The target is a Sel1 repeat family protein from an Acidobacteriota bacterium.

Target sequence: MSSAGSQPTQLPDPEPGRTKKTLATPQQLWSSVQAGNTKAAVALADLYMRGDGVPVNCDQARVLLVVASKENNAEAIQRLQDLDQTGCPAP

Starting nanobody, numbered sequentially along the chain: QVQLQESGGGLVQAGGSLRLSCAASGNISNFFLIGWYRQAPGKERELVAGITRGGRPIYADSVKGRFTISRDNAKNTVYLQMNSLKPEDTAVYYCAVHLLGSPSSLEMLNYWGQGTQVTVSS

Predicted complex (target, then binder):
Amino acid sequence: MSSAGSQPTQLPDPEPGRTKKTLATPQQLWSSVQAGNTKAAVALADLYMRGDGVPVNCDQARVLLVVASKENNAEAIQRLQDLDQTGCPAP
Amino acid sequence: QVQLQESGGGLVQAGGSLRLSCAASGNISNFFLIGWYRQAPGKERELVAGITRGGRPIYADSVKGRFTISRDNAKNTVYLQMNSLKPEDTAVYYCAVHLLGSPSSLEMLNYWGQGTQVTVSS
């Protein structure tokens, strides 16, 4: 399953329905975080909170989210509030 | 591999100032975030101030305008200048370094100092 945002314009071949869409791997997200990408930091933190492709590690998720939140990423701000209120979500 | 030594804590009256130092030994060139956390009794440890990999300082909202973080790269030392201290700032302050590990291991390495007590009396 993939994200859907704005509607792409497509005609013939590839889109009778969406073909499977590959999410960024944890390694791809890690590389983007090293480059300063705050959306990648939030996505990687989500993986650490769920244990998706990485062991659950909410301390590591929090470090990523704190940095992203101070760069005004609204999803990071919300994720930190959720962690403060409910703790580390179980997978 | 990385050891952190804090200094500069103590007792101070409200409105006063303290400067904390954290000397790091070992290689911290791969840091993602370096800085200071604090933990008051009965509360969770919280980030107070940090320097990101790009050199940008970040601060908890509760200390903005009063605290300043800085780093001396040649000495592997991070400083926290704490001005206009309030009783609410009373806590054990910990230096921390969060390093980026290998992309293949997806490991963030986290190192902590022993902590230094800061007590602000009214």

All structures and binding effects described here are computed, not measured.

## Mutant 1: F32A and S104N

Carrying F32A and S104N, the modelled complex appears less stable than with the starting design. In the binder's CDR1, Phe32 rests against a hydrophobic patch formed by the target's Val33, Val63, Leu64 and Val67, whereas alanine only grazes Val67. Position 104, in CDR3, makes no lasting contact before or after. The lost ring is the likelier cause, though this pair cannot prove it.

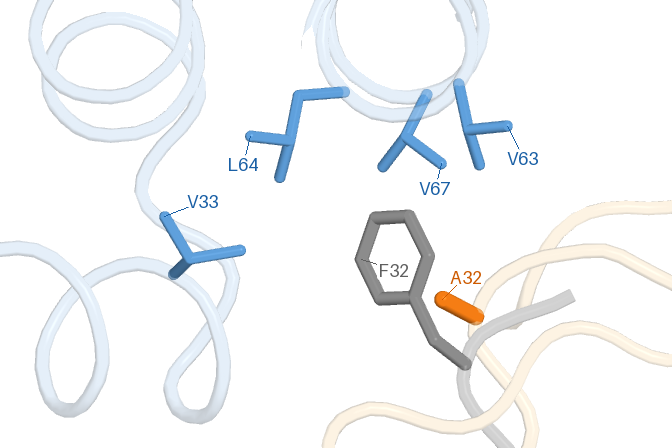
F32A near the target's Val33, Val63, Leu64 and Val67, with the old side chain gray, the new one orange and target residues blue. The close-ups each come from a single predicted structure, whose polar contacts are dashed; a bond that most other predictions lack is treated as absent in the text.

## Mutant 2: F32V

F32V in the binder is expected to lower affinity for the target. Valine is hydrophobic too, but it keeps just a light touch on the target's Val67, and the binder's Tyr59 and Asp61 lose their polar links to target Lys70. The patch seems to need a side chain with more reach. The starting design remains the best so far.

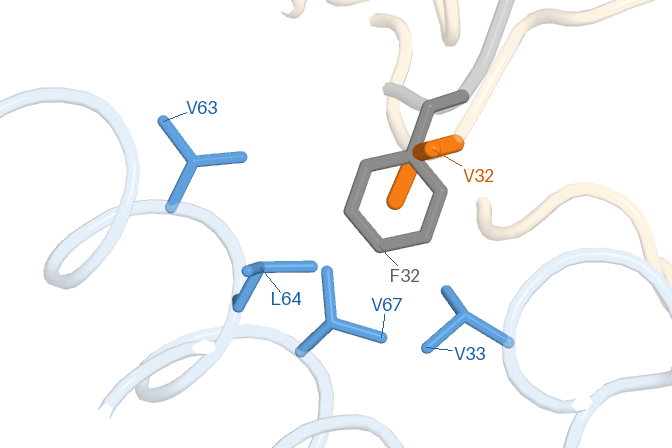
F32V beside the target's Val33, Val63, Leu64 and Val67.

## Mutant 3: N110D

For N110D, the model expects binding to rise. Asn110 in CDR3 has no stable partner, while aspartate hydrogen-bonds to the target's Gln60, plausibly because a carboxylate is a stronger acceptor. The binder's Met108 also gains a backbone hydrogen bond to target Tyr48, although binder Arg56 loses its salt bridge to target Glu71. N110D is carried forward.

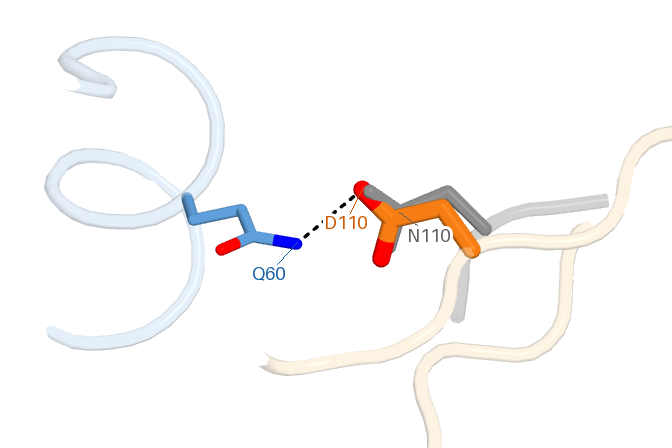
N110D beside the target's Gln60.

## Mutant 4: T52I and L100P

Together, T52I and L100P improve predicted engagement over the best design so far. In CDR2, Thr52 only skims the target's Val67 and Glu71, while the larger, nonpolar isoleucine settles against Val67. In CDR3, proline keeps the leucine's contact with target Trp30 but not with Gln34.

CDR1 gains as well: Asn30 and Phe31 form backbone hydrogen bonds to the target's Gln34, and Phe32 reaches target Trp30, a contact that binder Pro103 gives up. Neither substitution can be credited alone, and both are kept.

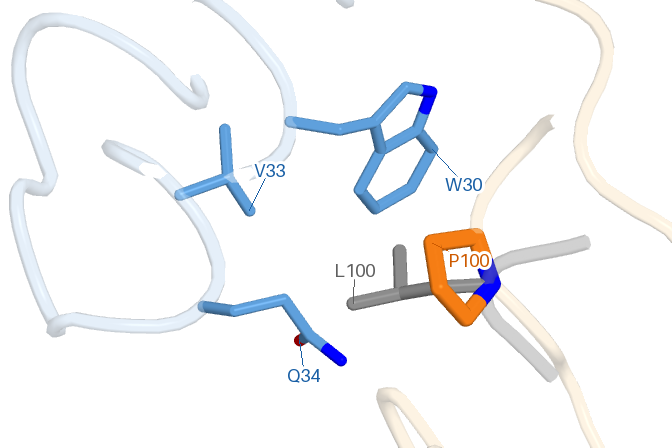
L100P with the target's Trp30, Val33 and Gln34.

## Mutant 5: S104L

Carrying S104L, the predicted complex appears about as stable as with the best design so far. The binder's Ser104 just brushes the target's Pro26, and leucine finds no regular partner. This CDR3 position seems to offer a hydrophobic side chain little to bury. Serine stays.

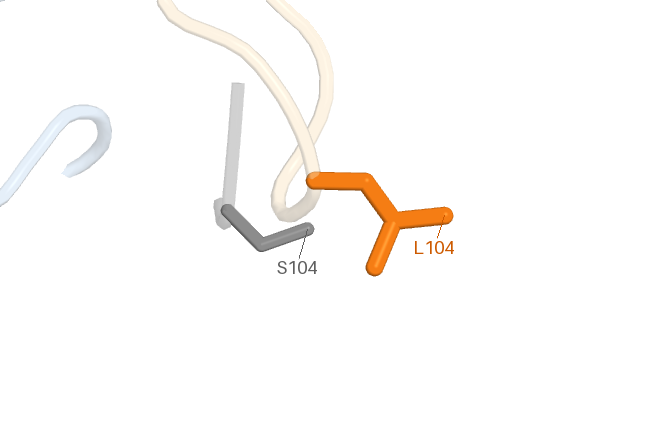
S104L, with no target residue close enough to be drawn.

## Mutant 6: M108Y

M108Y in the binder is expected to lower affinity sharply. Met108 in CDR3 nestles among the target's Trp30, Tyr48, Gln60, Val63 and Leu64, with backbone hydrogen bonds to Tyr48 and Gln60. With tyrosine the binder shifts position, the ring only grazes target Asn57, and binder Leu106 loses its backbone hydrogen bonds. A broad, rigid ring probably cannot fit where flexible methionine does, so Met108 stays.

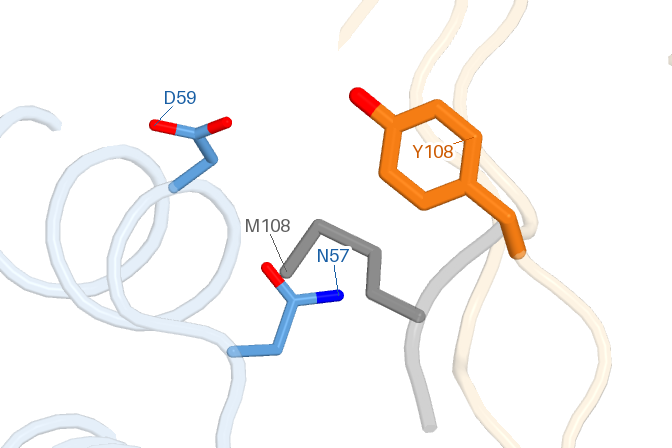
M108Y near the target's Asn57 and Asp59, with the old binder laid onto the new pose.

## Mutant 7: M108V

For M108V, the model expects binding to fall steeply. It cannot place this mutant reliably on the target, so there are no new contacts to interpret. Short, branched valine presumably cannot fill the space between the target's Trp30, Tyr48 and Leu64. Taken with the tyrosine result, this suggests that methionine's long, slender shape matters, and it is retained.

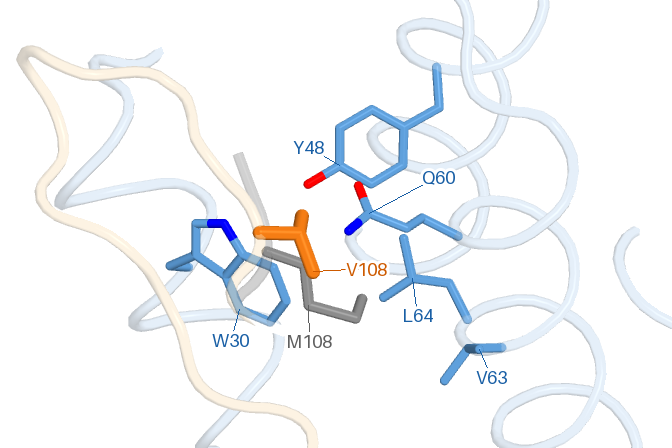
M108V laid onto the earlier design's pose, among the target's Trp30, Tyr48, Gln60, Val63 and Leu64.

## Mutant 8: L33I and L106Q

With L33I and L106Q, predicted engagement drops far below that of the best design so far. Leu106 in CDR3 lies against the target's Pro26, Leu29, Leu44 and Val54, and makes backbone hydrogen bonds to Trp30 and Tyr48. Glutamine holds none of these. In CDR1, isoleucine loosens the contact between Leu33 and target Val67.

A polar amide in a greasy pocket is the likelier problem, but the substitutions are not tested separately. Neither is kept.

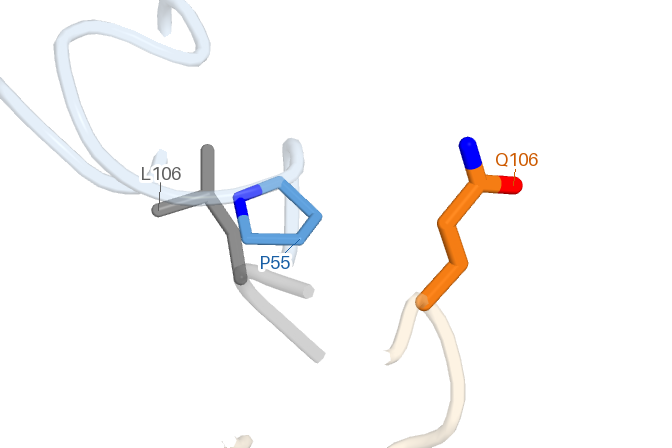
L106Q near the target's Pro55, with the old binder laid onto the new pose.

## Mutant 9: F32A

Carrying F32A alone, the modelled complex appears much less stable than with the best design so far. By now the binder's Phe32 spans the target's Trp30 and Gln34 as well as Val33, Val63, Leu64 and Val67. With alanine, no trustworthy binding arrangement emerges. This isolates the substitution first seen in mutant 1 and points to the ring as a central anchor. Phe32 stays.

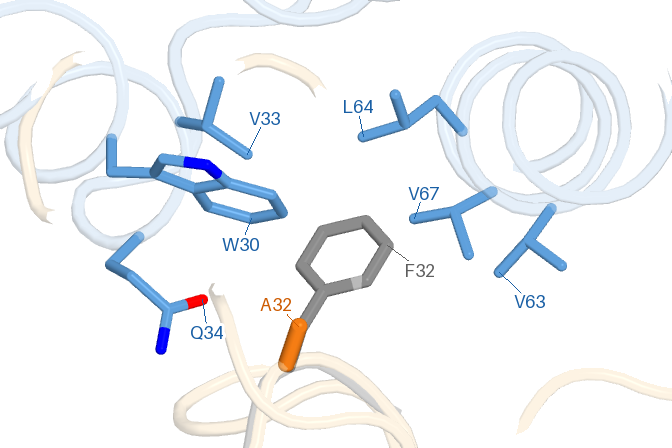
F32A laid onto the earlier design's pose, with the target's Trp30, Val33, Gln34, Val63, Leu64 and Val67.

## Mutant 10: P103S

P103S in the binder is expected to raise affinity for the target. Pro103 in CDR3 shares a backbone-to-backbone hydrogen bond with the target's Gln27, whereas serine sits against that residue without the bond. Releasing proline's constraint may let the loop settle more comfortably, but the contacts do not clearly explain the gain. P103S joins the best design so far.

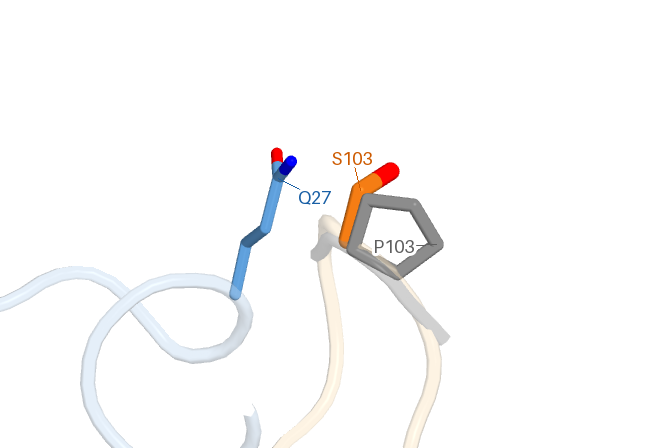
P103S beside the target's Gln27.

## Mutant 11: S105P

For S105P, the model expects binding to fall a long way. Ser105 in CDR3 lightly touches the target's Pro26 and Trp30. Proline leans on target Gln27 instead, and binder Ser103 loses its own contact there. The binder's Leu106 also loses target Leu29 and its backbone hydrogen bond to Trp30. Proline's restricted backbone probably pulls this neighbor out of place, and the substitution is dropped.

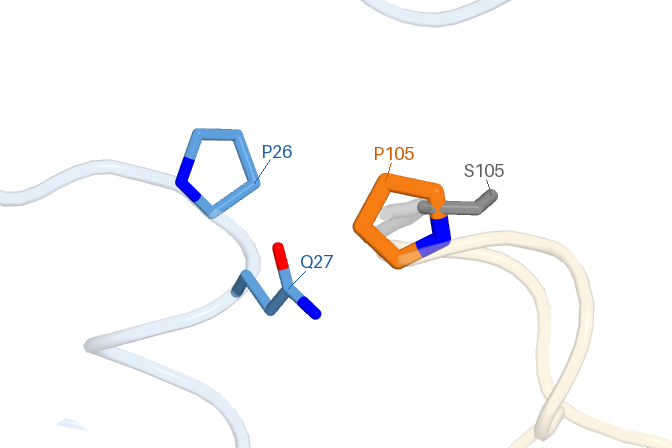
S105P beside the target's Pro26 and Gln27.

## Mutant 12: F31P and I52V

The combination of F31P and I52V greatly reduces predicted engagement. In CDR1, proline loses the backbone hydrogen bond from position 31 to the target's Gln34, and Asn30 and Phe32 let go of Gln34 too. In CDR2, the shorter valine keeps target Val67 but no longer reaches Glu71.

Proline lacks a backbone NH and may reshape CDR1, though the trimmed side chain at 52 could share the blame. Both are discarded.

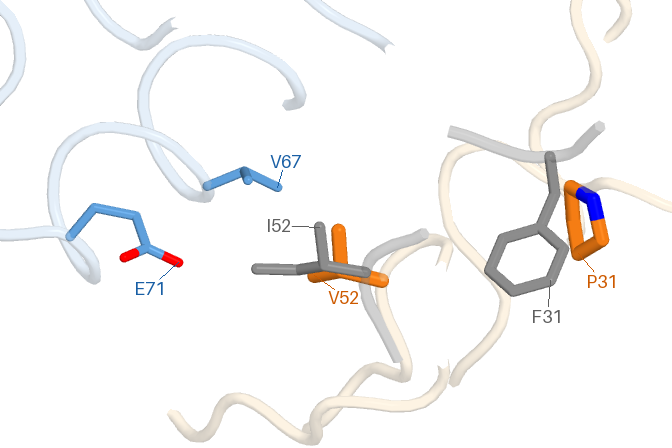
I52V and F31P, with the target's Val67 and Glu71.

## Mutant 13: N30W and R56H

Carrying N30W and R56H, the predicted complex appears far less stable than with the best design so far. In CDR1, bulky tryptophan replaces Asn30's backbone hydrogen bond to the target's Gln34 with a glancing contact. In CDR2, Arg56 at this stage forms a salt bridge with target Glu71 and a hydrogen bond to the backbone of Lys70. Histidine, shorter and mostly uncharged, makes neither. Either loss could matter, and both original residues stay.

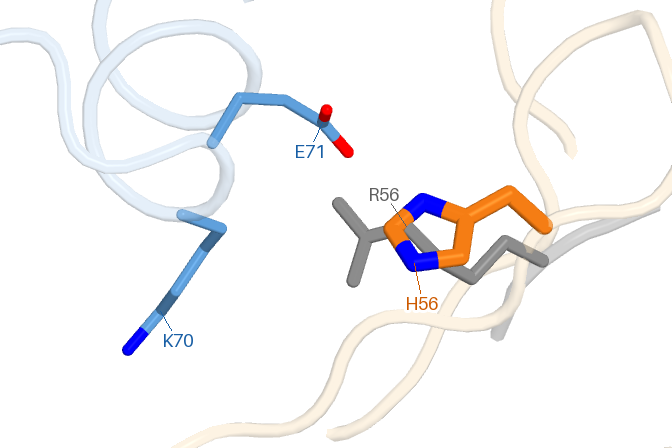
R56H near the target's Lys70 and Glu71.

## Mutant 14: S104L and D110Y

S104L and D110Y in the binder are expected to lower affinity severely, and the mutant has no dependable placement on the target. Since S104L was about neutral on an earlier design, suspicion falls on D110Y. It replaces the compact carboxylate that touches and hydrogen-bonds to the target's Gln60 with a large ring that may not fit. Neither substitution goes forward.

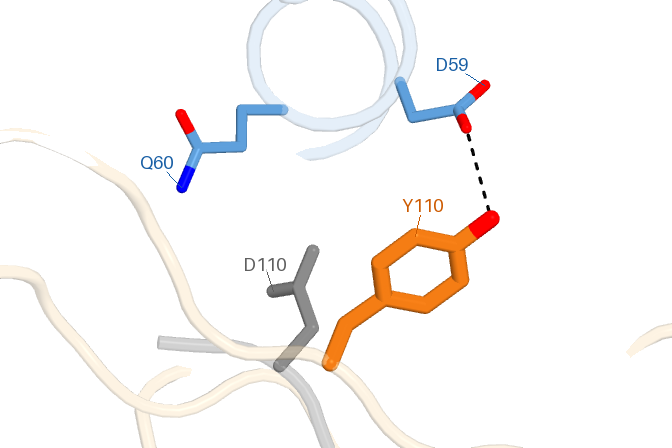
D110Y near the target's Asp59 and Gln60.

## Mutant 15: P100F

For P100F, the model expects binding to fall. Pro100 in CDR3 now touches the target's Trp30 and Gln34, and phenylalanine adds Val33. Despite this and some gains elsewhere, the binder's Asn30 and Phe31 lose their backbone hydrogen bonds to target Gln34, and Phe32 loses target Trp30. Those same contacts were absent with leucine at 100, so larger side chains may crowd CDR1. Proline is retained.

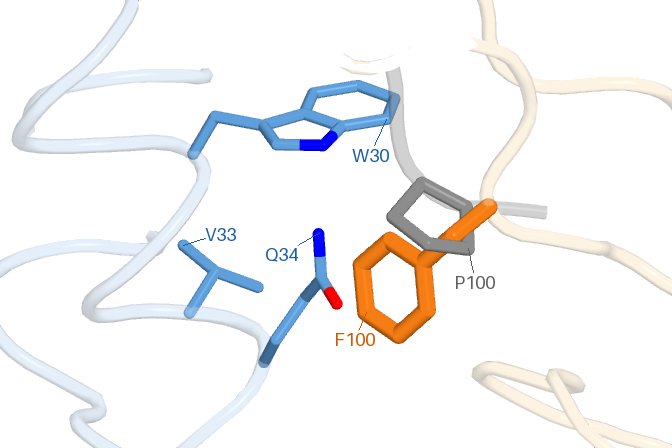
P100F with the target's Trp30, Val33 and Gln34.

## Mutant 16: G101F

With G101F, predicted engagement is much weaker than for the best design so far. Gly101 in CDR3 makes only slight contact with the target's Trp30, while phenylalanine presses against both Gln27 and Trp30. However, the binder's Leu106 loses target Leu29 and Leu44, along with its backbone hydrogen bond to Trp30. The added bulk, or the loss of glycine's flexibility, probably unseats the loop. Glycine stays.

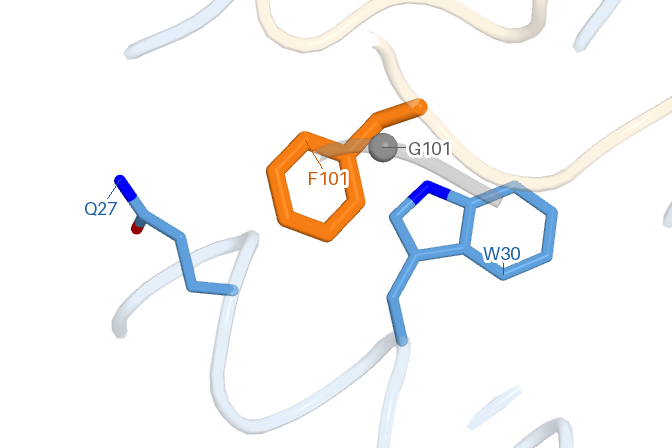
G101F beside the target's Gln27 and Trp30.

## The final design and what the target wants

The best design overall is mutant 10, which carries T52I, L100P, P103S and N110D. It is predicted to bind far better than the starting nanobody, with a confidently modelled interface.

Final sequence: QVQLQESGGGLVQAGGSLRLSCAASGNISNFFLIGWYRQAPGKERELVAGIIRGGRPIYADSVKGRFTISRDNAKNTVYLQMNSLKPEDTAVYYCAVHLPGSSSSLEMLDYWGQGTQVTVSS

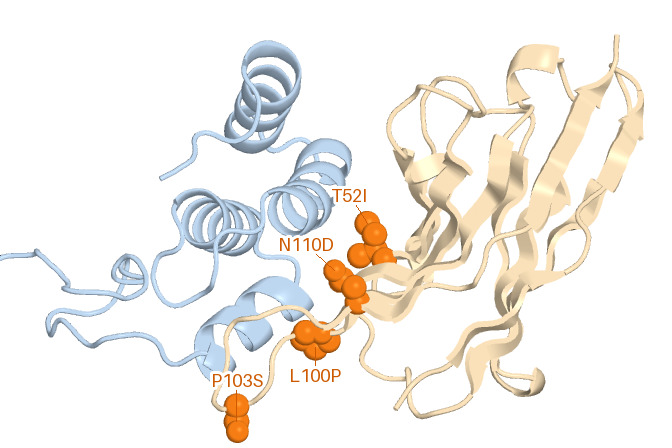
The whole final complex, with the target pale blue, the binder pale orange and side chains that differ from the start as orange spheres.

The predictions favor a binder built around hydrophobic anchors on a largely helical surface. Binder position 32 wants a large ring across the target's Val33, Val63, Leu64 and Val67. Position 108 wants a long, flexible chain between target Trp30, Tyr48 and Leu64. Leucine at 106 appears to suit the pocket lined by target Pro26, Leu29, Leu44 and Val54.

Around these anchors, the predictions favor aspartate at 110 facing the target's Gln60, serine at 103 beside Gln27, and a CDR1 backbone able to hydrogen-bond to Gln34. Isoleucine at 52 and compact proline at 100 are favored as a pair. The binder's Arg56 and Asp61 complement the charges of target Glu71 and Lys70, though their individual worth is untested.

The changes to avoid are shrinking Phe32, altering the shape of Met108, and adding bulk at 100 or 101 or proline at 105. Glutamine at 106, proline at 31 and tyrosine at 110 are also suspect, although each was tried only in a pair. In these predictions, a side chain's new contacts do not pay off when they cost the neighboring anchors their fit.